Student: The target is a thioredoxin-like fold domain-containing protein from a Gammaproteobacteria bacterium: MRIKVEIFSAPNCNICGKAVDVLKKLCNEIGDEAGDQKITWRRVNVVEEIDLAVSLGIISTPSIVIDNKLVFSGLPSTSKLREVLLERLDNN

The starting nanobody, numbered sequentially along its chain, is: QVQLVETGGGLVQPGGSLRLSCTASGFTGPIEILTWYRQAPGKQRELVAVILSDGGIANYTDSVRGRFTISRDNTKNMVYLQMNSLKPEDTAVYYCNVNFFDSWGQGTQVTVSS

Predicted complex (target, then binder):
């Protein structure tokens, strides 16, 4: 069972870069243990995808969307993000 | 102390035009991205338009594309939203923001009605 993670960012947002780095590292760690096919992730440019952002209720960056639902506005702690991802994998 | 002040709202008939203004003060860092949002009664606040600080890239939601124009005046730390061909569904409180700052001004009411 695969979960889809999307991080919405702006081109000139420094904290968005840090959020992407955290997400990338975490997805790699979970992928090494559970398999890469269990989690996919991508960075979404909010300027280019403004209608998608609106449909998901996104009003700021960084924002983290999991399986087409907004889960975090801002960068959560690494441990909280890991907890949420592992919980989603266990429920599937 | 950061302040965002929106002005220019009002009551207008369908098909009319309004120009909203936003003054951002108290920011200590570079302004990189400017945004307009709106919030209709009973709905969540939503993005409407975005422009990068260099003025080169702007984008709009489909519901306003071709009717609204976001612009900025770098010399005055002002951002504008020109709204043409207004429709009743554009009725909302409009908010600006800078660098996705985590607080909001009071907004400016736009009412499009008979």
């Amino acid at each position: 069972m695969r979960i889809k993670v999307e991080i919405f960012s702006a081109p000139n947002c420094n904290i968005c870069g840090k959020a992407v780095d955290v997400l990338k590292k975490l997805c790699n760690e979970i992928g090494d243990e559970a398999g890469d096919q269990k989690i996919t992730w991508r960075r979404v440019n909010v300027v280019e995808e403004i209608d998608l952002a609106v449909s998901l209720g996104i009003i700021s960056t960084p924002s983290i969307v999991i399986d087409n639902k907004l889960v975090f506005s801002g960068l959560p702690s690494t441990s909280k993000l890991r907890e949420v991802l592992l919980e989603r994998l266990d429920n599937n | 102390q950061v302040q965002l002040v929106e002005t220019g709202g009002g009551l207008v008939q369908p098909g009319g035009s309004l120009r909203l203004s936003c003054t951002a003060s108290g920011f200590t860092g570079p302004i990189e991205i400017l945004t307009w949002y709106r919030q209709a009664p009973g709905k969540q606040r939503e993005l409407v338009a975005v422009i990068l600080s260099d003025g080169g890239i702007a984008n709009y939601t489909d519901s306003v594309r071709g009717r609204f124009t976001i612009s900025r005046d770098n010399t005055k730390n002002m951002v504008y939203l020109q709204m043409n061909s207004l429709k009743p569904e554009d009725t909302a409180v409009y908010y600006c923001n800078v660098n996705f700052f985590d607080s909001w001004g009071q907004g400016t009411q736009v009412t499009v009605s008979s």

Tutor: Every structure and binding effect we discuss is a computational prediction, not a measurement.

Student: The first variant is D54E/G55T, in the binder's CDR2, where neither Asp54 nor Gly55 keeps steady contact with the target. Does it sacrifice binding strength?

Tutor: No, predicted strength improves, so this becomes the working design. Glu54 grazes the target's Asn12, while Thr55 makes no lasting contact. The longer acid may help by reaching farther, but so light a touch explains little, and neither substitution can be credited alone.

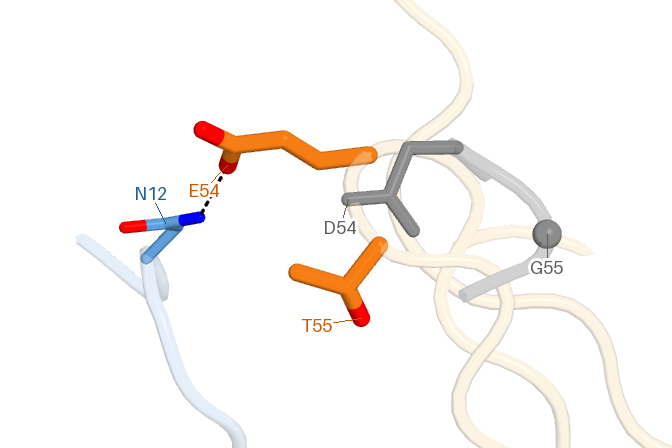
D54E/G55T near the target's Asn12, with old side chains in gray, new ones in orange and target residues in blue. Here and below, any dashes link polar atoms that lie close in one sampled model; some don't hold up in repeat predictions, and the text doesn't count them.

Student: In CDR2, Leu52 rests against the target's Pro11 and Val47. In CDR3, Phe100 lies on the target's Ile59, Ser60 and Thr61. What consequence does L52I/F100I have for binding?

Tutor: Predicted binding becomes much weaker, and no reliable bound arrangement emerges. Both sites stay hydrophobic, so shape probably matters: isoleucine branches close to the backbone and has no flat ring. Either substitution could be responsible.

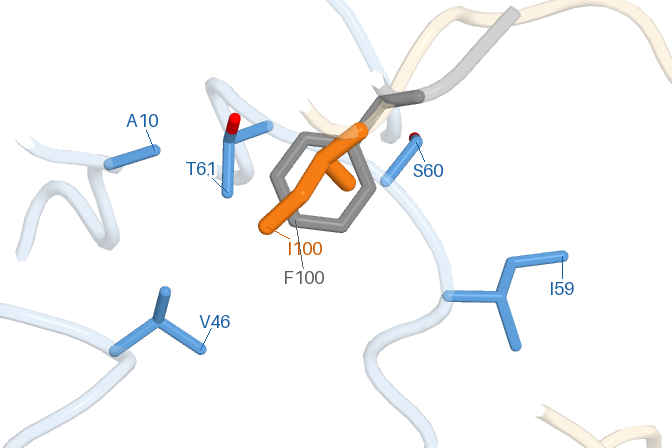
F100I with the target's Ala10, Val46, Ile59, Ser60 and Thr61.

Student: In CDR1, Glu32 brushes the target's Asn12, and Ile33 its Ala10 and Val47. In CDR2, Val50 and Leu52 both lean on that valine. Does E32Y/I33L/V50I/L52Y make the nanobody a weaker binder?

Tutor: Yes, far weaker in the prediction, which cannot place it with confidence. The added bulk may crowd the target's Pro11 and Val47, though no single culprit can be identified.

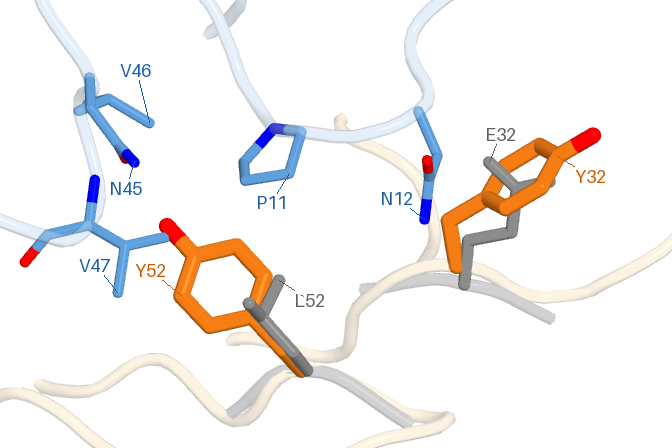
L52Y and E32Y overlaid on the working design's pose, near the target's Pro11, Asn12 and Val47.

Student: E32L/I33T/N59D/F100L alters those light CDR1 contacts, the Phe100 ring, and CDR2's Asn59, which hydrogen-bonds to the backbone of the target's Val47. How does it change binding?

Tutor: It is predicted to erode binding badly, leaving no dependable pose. Aspartate lacks asparagine's hydrogen-bond donor and leucine offers less surface than phenylalanine, so either could contribute, as could the CDR1 changes.

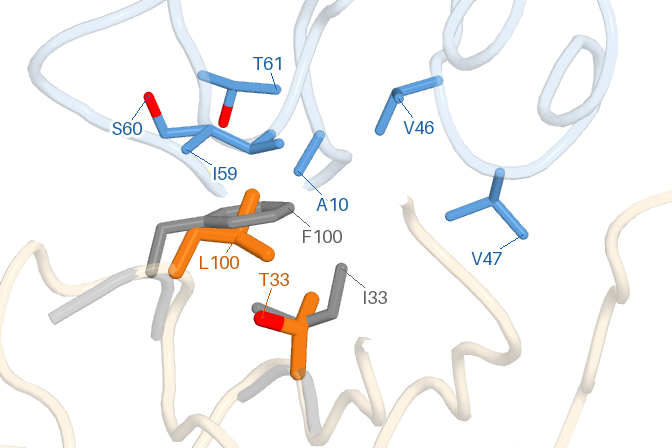
F100L and I33T overlaid on the working design's pose, near the target's Ala10, Val47, Ile59 and Thr61.

Student: The binder's Val50 sits against the target's Val47. What's the verdict on V50A alone?

Tutor: Unfavourable, with much weaker computed binding. Ala50 only skims the target's Val47 and Ile50, and framework Glu46 loses its packing against the target's Val54. A methyl group seems too small to fill this nonpolar spot.

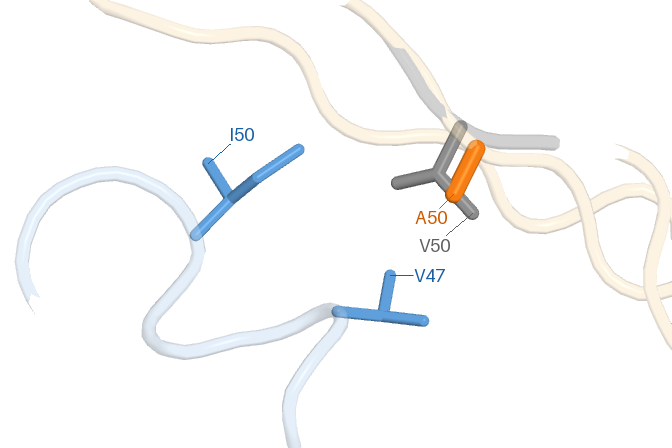
V50A beside the target's Val47 and Ile50.

Student: Ile33 only just reaches the target's Ala10 and Val47, and CDR3's Phe101 has no steady contact. Would I33W/F101M disrupt binding?

Tutor: Yes, modelled binding is weaker. Trp33 settles against the target's Pro11 and Val47, and Met101 grazes its Ser60. Phe100 gains packing on the target's Val47 and a backbone hydrogen bond with its Thr61, but loses packing on its Ile59, while Leu52 loses packing on its Pro11. The contacts alone don't explain why this trade comes out unfavourably.

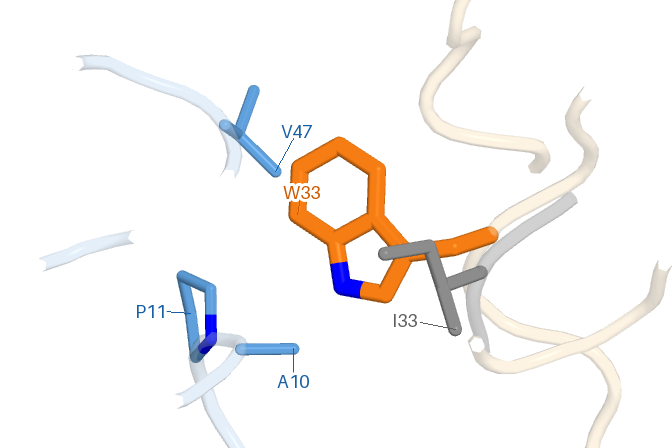
I33W with the target's Ala10, Pro11 and Val47.

Student: In the working design, Leu52 still covers the target's Pro11 and Val47. Does L52G sacrifice binding strength?

Tutor: Yes, a great deal of predicted strength is lost. Gly52 makes no steady contact, and new packing between the binder's Val50 and the target's Ile50 doesn't compensate. Glycine probably leaves a hydrophobic gap and may loosen CDR2.

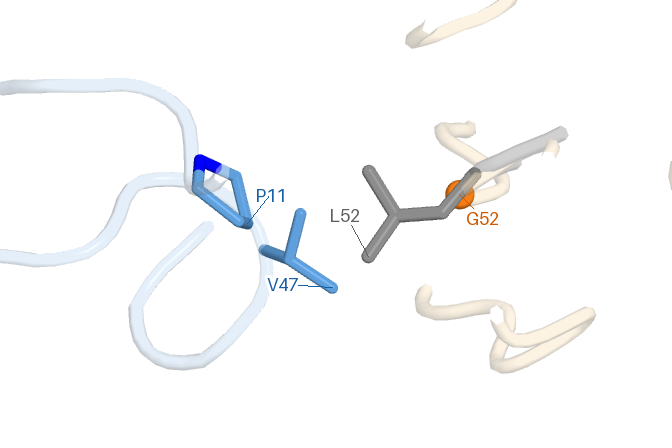
L52G beside the target's Pro11 and Val47.

Student: L52E/N59D replaces that same leucine and the asparagine bonded to the target's Val47 backbone. What consequence does it have?

Tutor: Binding is expected to become far weaker, with no convincing complex. Glu52 would put charge against a nonpolar surface, and Asp59 would bring an acid near the target's Glu48. Both are plausible penalties.

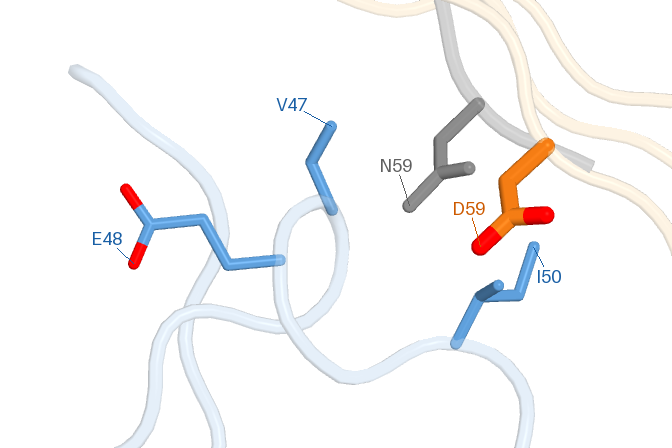
N59D with the target's Val47, Glu48 and Ile50.

Student: Next is I33W/I57V/F101M/D102N. Ile33 lightly touches the target's Ala10 and Val47, while Ile57 in CDR2 and Phe101 and Asp102 in CDR3 have no steady contacts. Does this make a weaker binder?

Tutor: No, a stronger one by prediction, and it becomes the working design. Trp33 packs against the target's Pro11 and Val47 and also hydrogen-bonds to the Pro11 backbone. Met101 and Asn102 brush the target's Ser60, Val57 makes no steady contact, and Phe100 and Leu52 trade contacts as they did with I33W/F101M.

Since that pair alone fares worse, I57V, D102N or both make the difference. They may help the loops seat the tryptophan, or removing the Asp102 charge may help in itself.

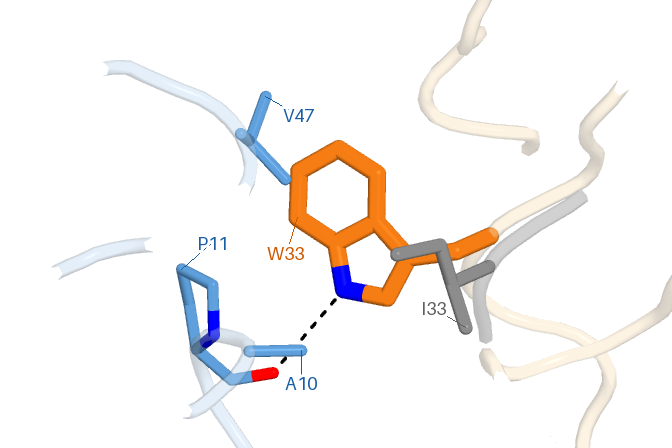
I33W, as part of I33W/I57V/F101M/D102N, with the target's Ala10, Pro11 and Val47.

Student: Trp33 and Asn59 both bond to the target's backbone. CDR3's Asn99 grazes the target's Thr61, and Phe100 now contacts its Ala10, Val46, Val47, Ser60 and Thr61. How does W33Y/N59H/N99R/F100D change binding?

Tutor: It sharply erodes predicted binding, and no trustworthy pose remains. Aspartate seems a poor fit for the largely nonpolar site around Phe100, but the accompanying substitutions could also be to blame.

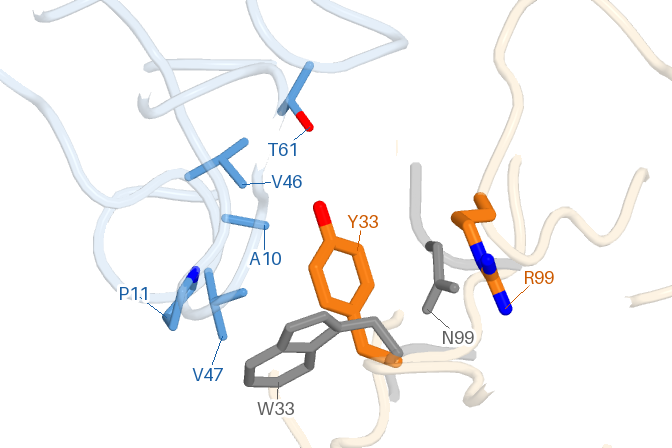
W33Y and N99R overlaid on the working design's pose, near the target's Pro11, Val47 and Thr61.

Student: W33Y/N59H/N99R/M101V keeps Phe100 and instead changes Met101, which just reaches the target's Ser60. What's the verdict?

Tutor: Unfavourable, with far weaker predicted binding. Tyr33 rests on the target's Ala10 and His59 on its Ile50, and neither retains its backbone hydrogen bond. Arg99 skims the target's Thr61, and Val101 has no steady contact. Framework Glu46, Thr61 and Asp62 also lose packing on the target's helical Val54, Ile50 and Asp51, respectively, suggesting that the whole binder shifts. Keeping Phe100 is not enough.

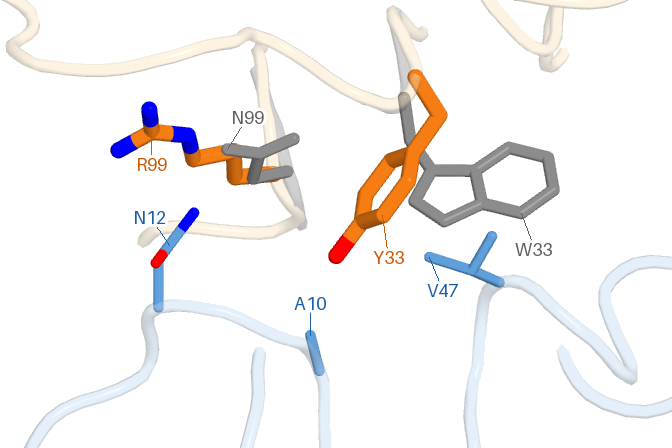
W33Y and N99R near the target's Ala10, Asn12 and Val47, with the working design overlaid on the variant's pose.

Student: The binder's Asn102 makes only a glancing contact with the target's Ser60. Would N102I disrupt binding?

Tutor: Yes, severely, according to the prediction. Ile102 grazes the same serine, so the contacts offer no explanation. A branched hydrophobic residue may not suit the conformation of CDR3.

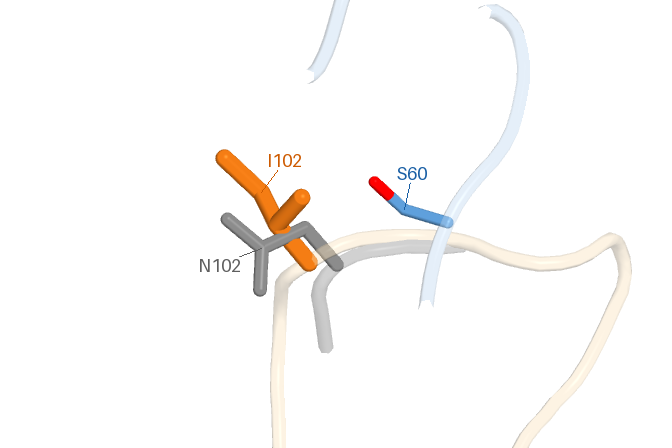
N102I beside the target's Ser60.

Student: W33Y/N59R/F100L/N102S replaces the residues bonded to the backbone of the target's Pro11, Val47 and Thr61, plus the asparagine beside its Ser60. Does it sacrifice binding strength?

Tutor: Yes, computed strength falls steeply, and the binder's placement becomes uncertain. Disturbing several anchors together probably leaves too little to hold it, though their separate effects are unknown.

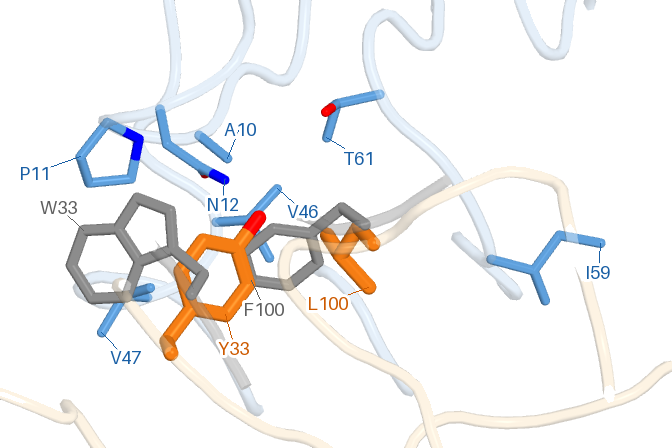
F100L and W33Y near the target's Pro11, Val47, Ile59 and Thr61.

Student: Trp33 lies on the target's Pro11 and Val47 and bonds to the Pro11 backbone. What consequence does W33L have by itself?

Tutor: Predicted binding becomes much weaker. Leu33 merely brushes the target's Ala10, and Phe100 loses its packing on the target's Val47 and its backbone bond with the target's Thr61. This isolates the tryptophan's value in this design: it apparently supplies a broad surface and an NH donor while helping to position Phe100.

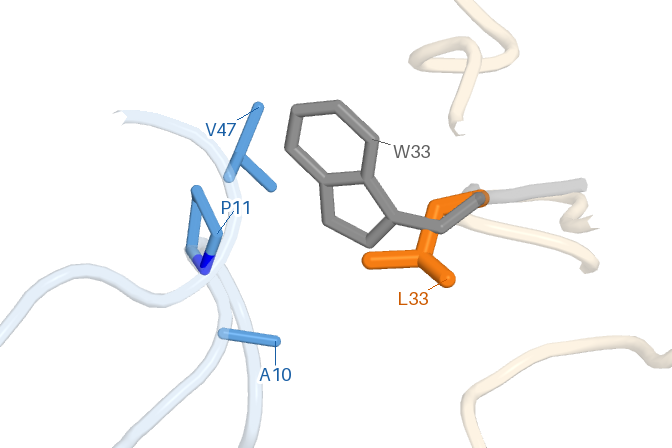
W33L with the target's Ala10, Pro11 and Val47.

Student: Back at the binder's Val50, against the target's Val47, does V50P make a weaker binder?

Tutor: No, a stronger one is predicted, and it becomes the working design. Pro50 keeps the packing on the target's Val47 and extends it to the target's Ile50. Its compact ring seems to fit against both, which alanine only skims.

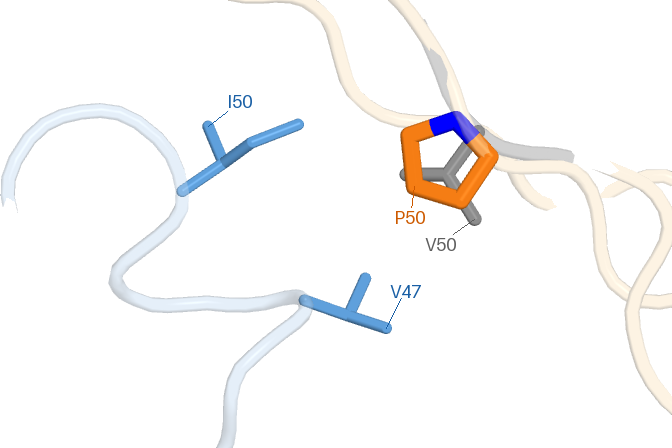
V50P beside the target's Val47 and Ile50.

Student: Glu32 now hydrogen-bonds to the target's Asn12, Trp33 and Pro50 hold the contacts just described, and Glu54 has no steady contact. How does E32S/W33L/P50V/E54G change binding?

Tutor: It greatly erodes modelled binding. Ser32 and Leu33 touch the target only lightly, Val50 packs against its Val47 but not its Ile50, and Gly54 has no steady contact. Phe100 suffers the same losses as with W33L. A salt bridge gained between framework Arg65 and the target's Asp51 doesn't rescue it. The separate results for positions 33 and 50 suggest that both contribute.

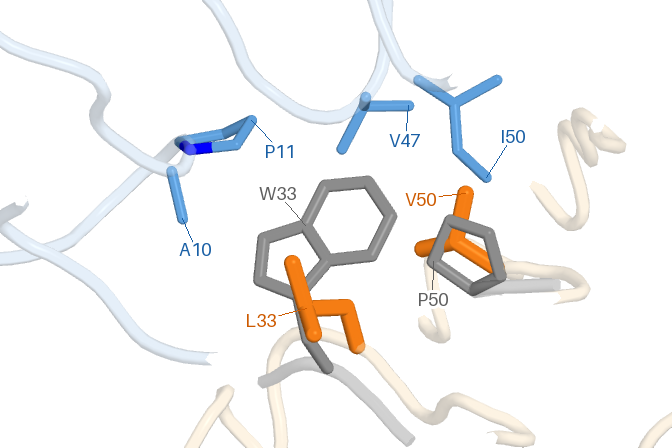
W33L and P50V with the target's Ala10, Pro11, Val47 and Ile50.

Student: W33N/P50F/M101A/N102D changes the tryptophan on the target's Pro11, the proline on its Val47 and Ile50, and the CDR3 residues grazing its Ser60. What's the verdict?

Tutor: Unfavourable, with much weaker predicted binding and no credible pose. Asn33 gives up the broad ring, Phe50 may be too bulky, and Asp102 restores a charge, but these effects can't be separated.

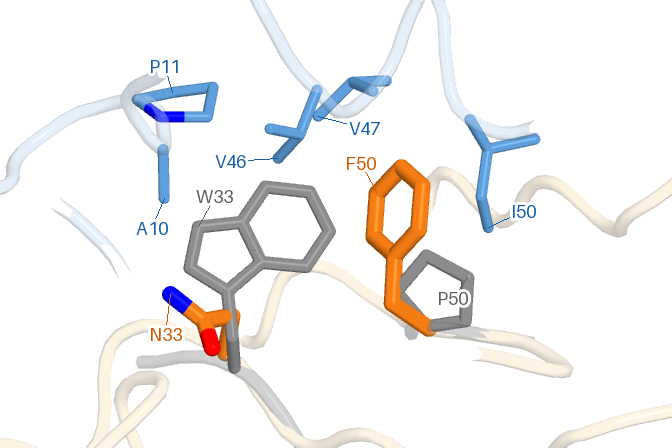
P50F and W33N near the target's Ala10, Pro11, Val47 and Ile50.

Student: Which design is best overall?

Tutor: The one carrying I33W/V50P/D54E/G55T/I57V/F101M/D102N. It has a confidently modelled interface and is predicted to bind far better than the starting nanobody: QVQLVETGGGLVQPGGSLRLSCTASGFTGPIEWLTWYRQAPGKQRELVAPILSETGVANYTDSVRGRFTISRDNTKNMVYLQMNSLKPEDTAVYYCNVNFMNSWGQGTQVTVSS

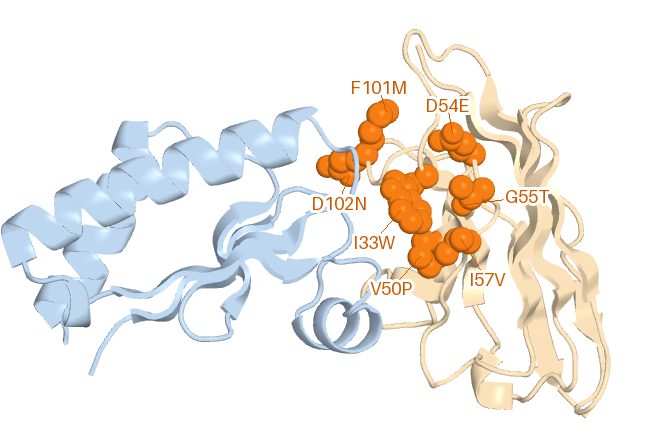
The final complex, with the target in pale blue, the binder in pale orange and side chains that differ from the start as orange spheres.

Student: So what does this target want from a binder?

Tutor: The predictions favour closely fitting nonpolar side chains around the target's Pro11, Val47 and Ile50, supported by hydrogen bonds to its loop backbone. On the binder, that means tryptophan at 33, given suitable residues elsewhere, and compact proline at 50. Phe100 spans the target's loops and bonds through its backbone to the target's Thr61, although it is never substituted alone.

The favoured design also keeps Glu32 bonded to the target's Asn12, Tyr37 to its Ile59 backbone and Asn59 to its Val47 backbone. Framework Glu46, Leu47, Thr61 and Asp62 rest against the target's helical Ile50, Asp51 and Val54.

The clearest things to avoid are alanine at 50, glycine at 52, leucine in place of Trp33 and isoleucine at 102. Acids at 52, 59 or 100 also look unpromising, though that evidence comes only from combined substitutions. Even residues that hardly touch the target can decide whether predicted binding rises or falls.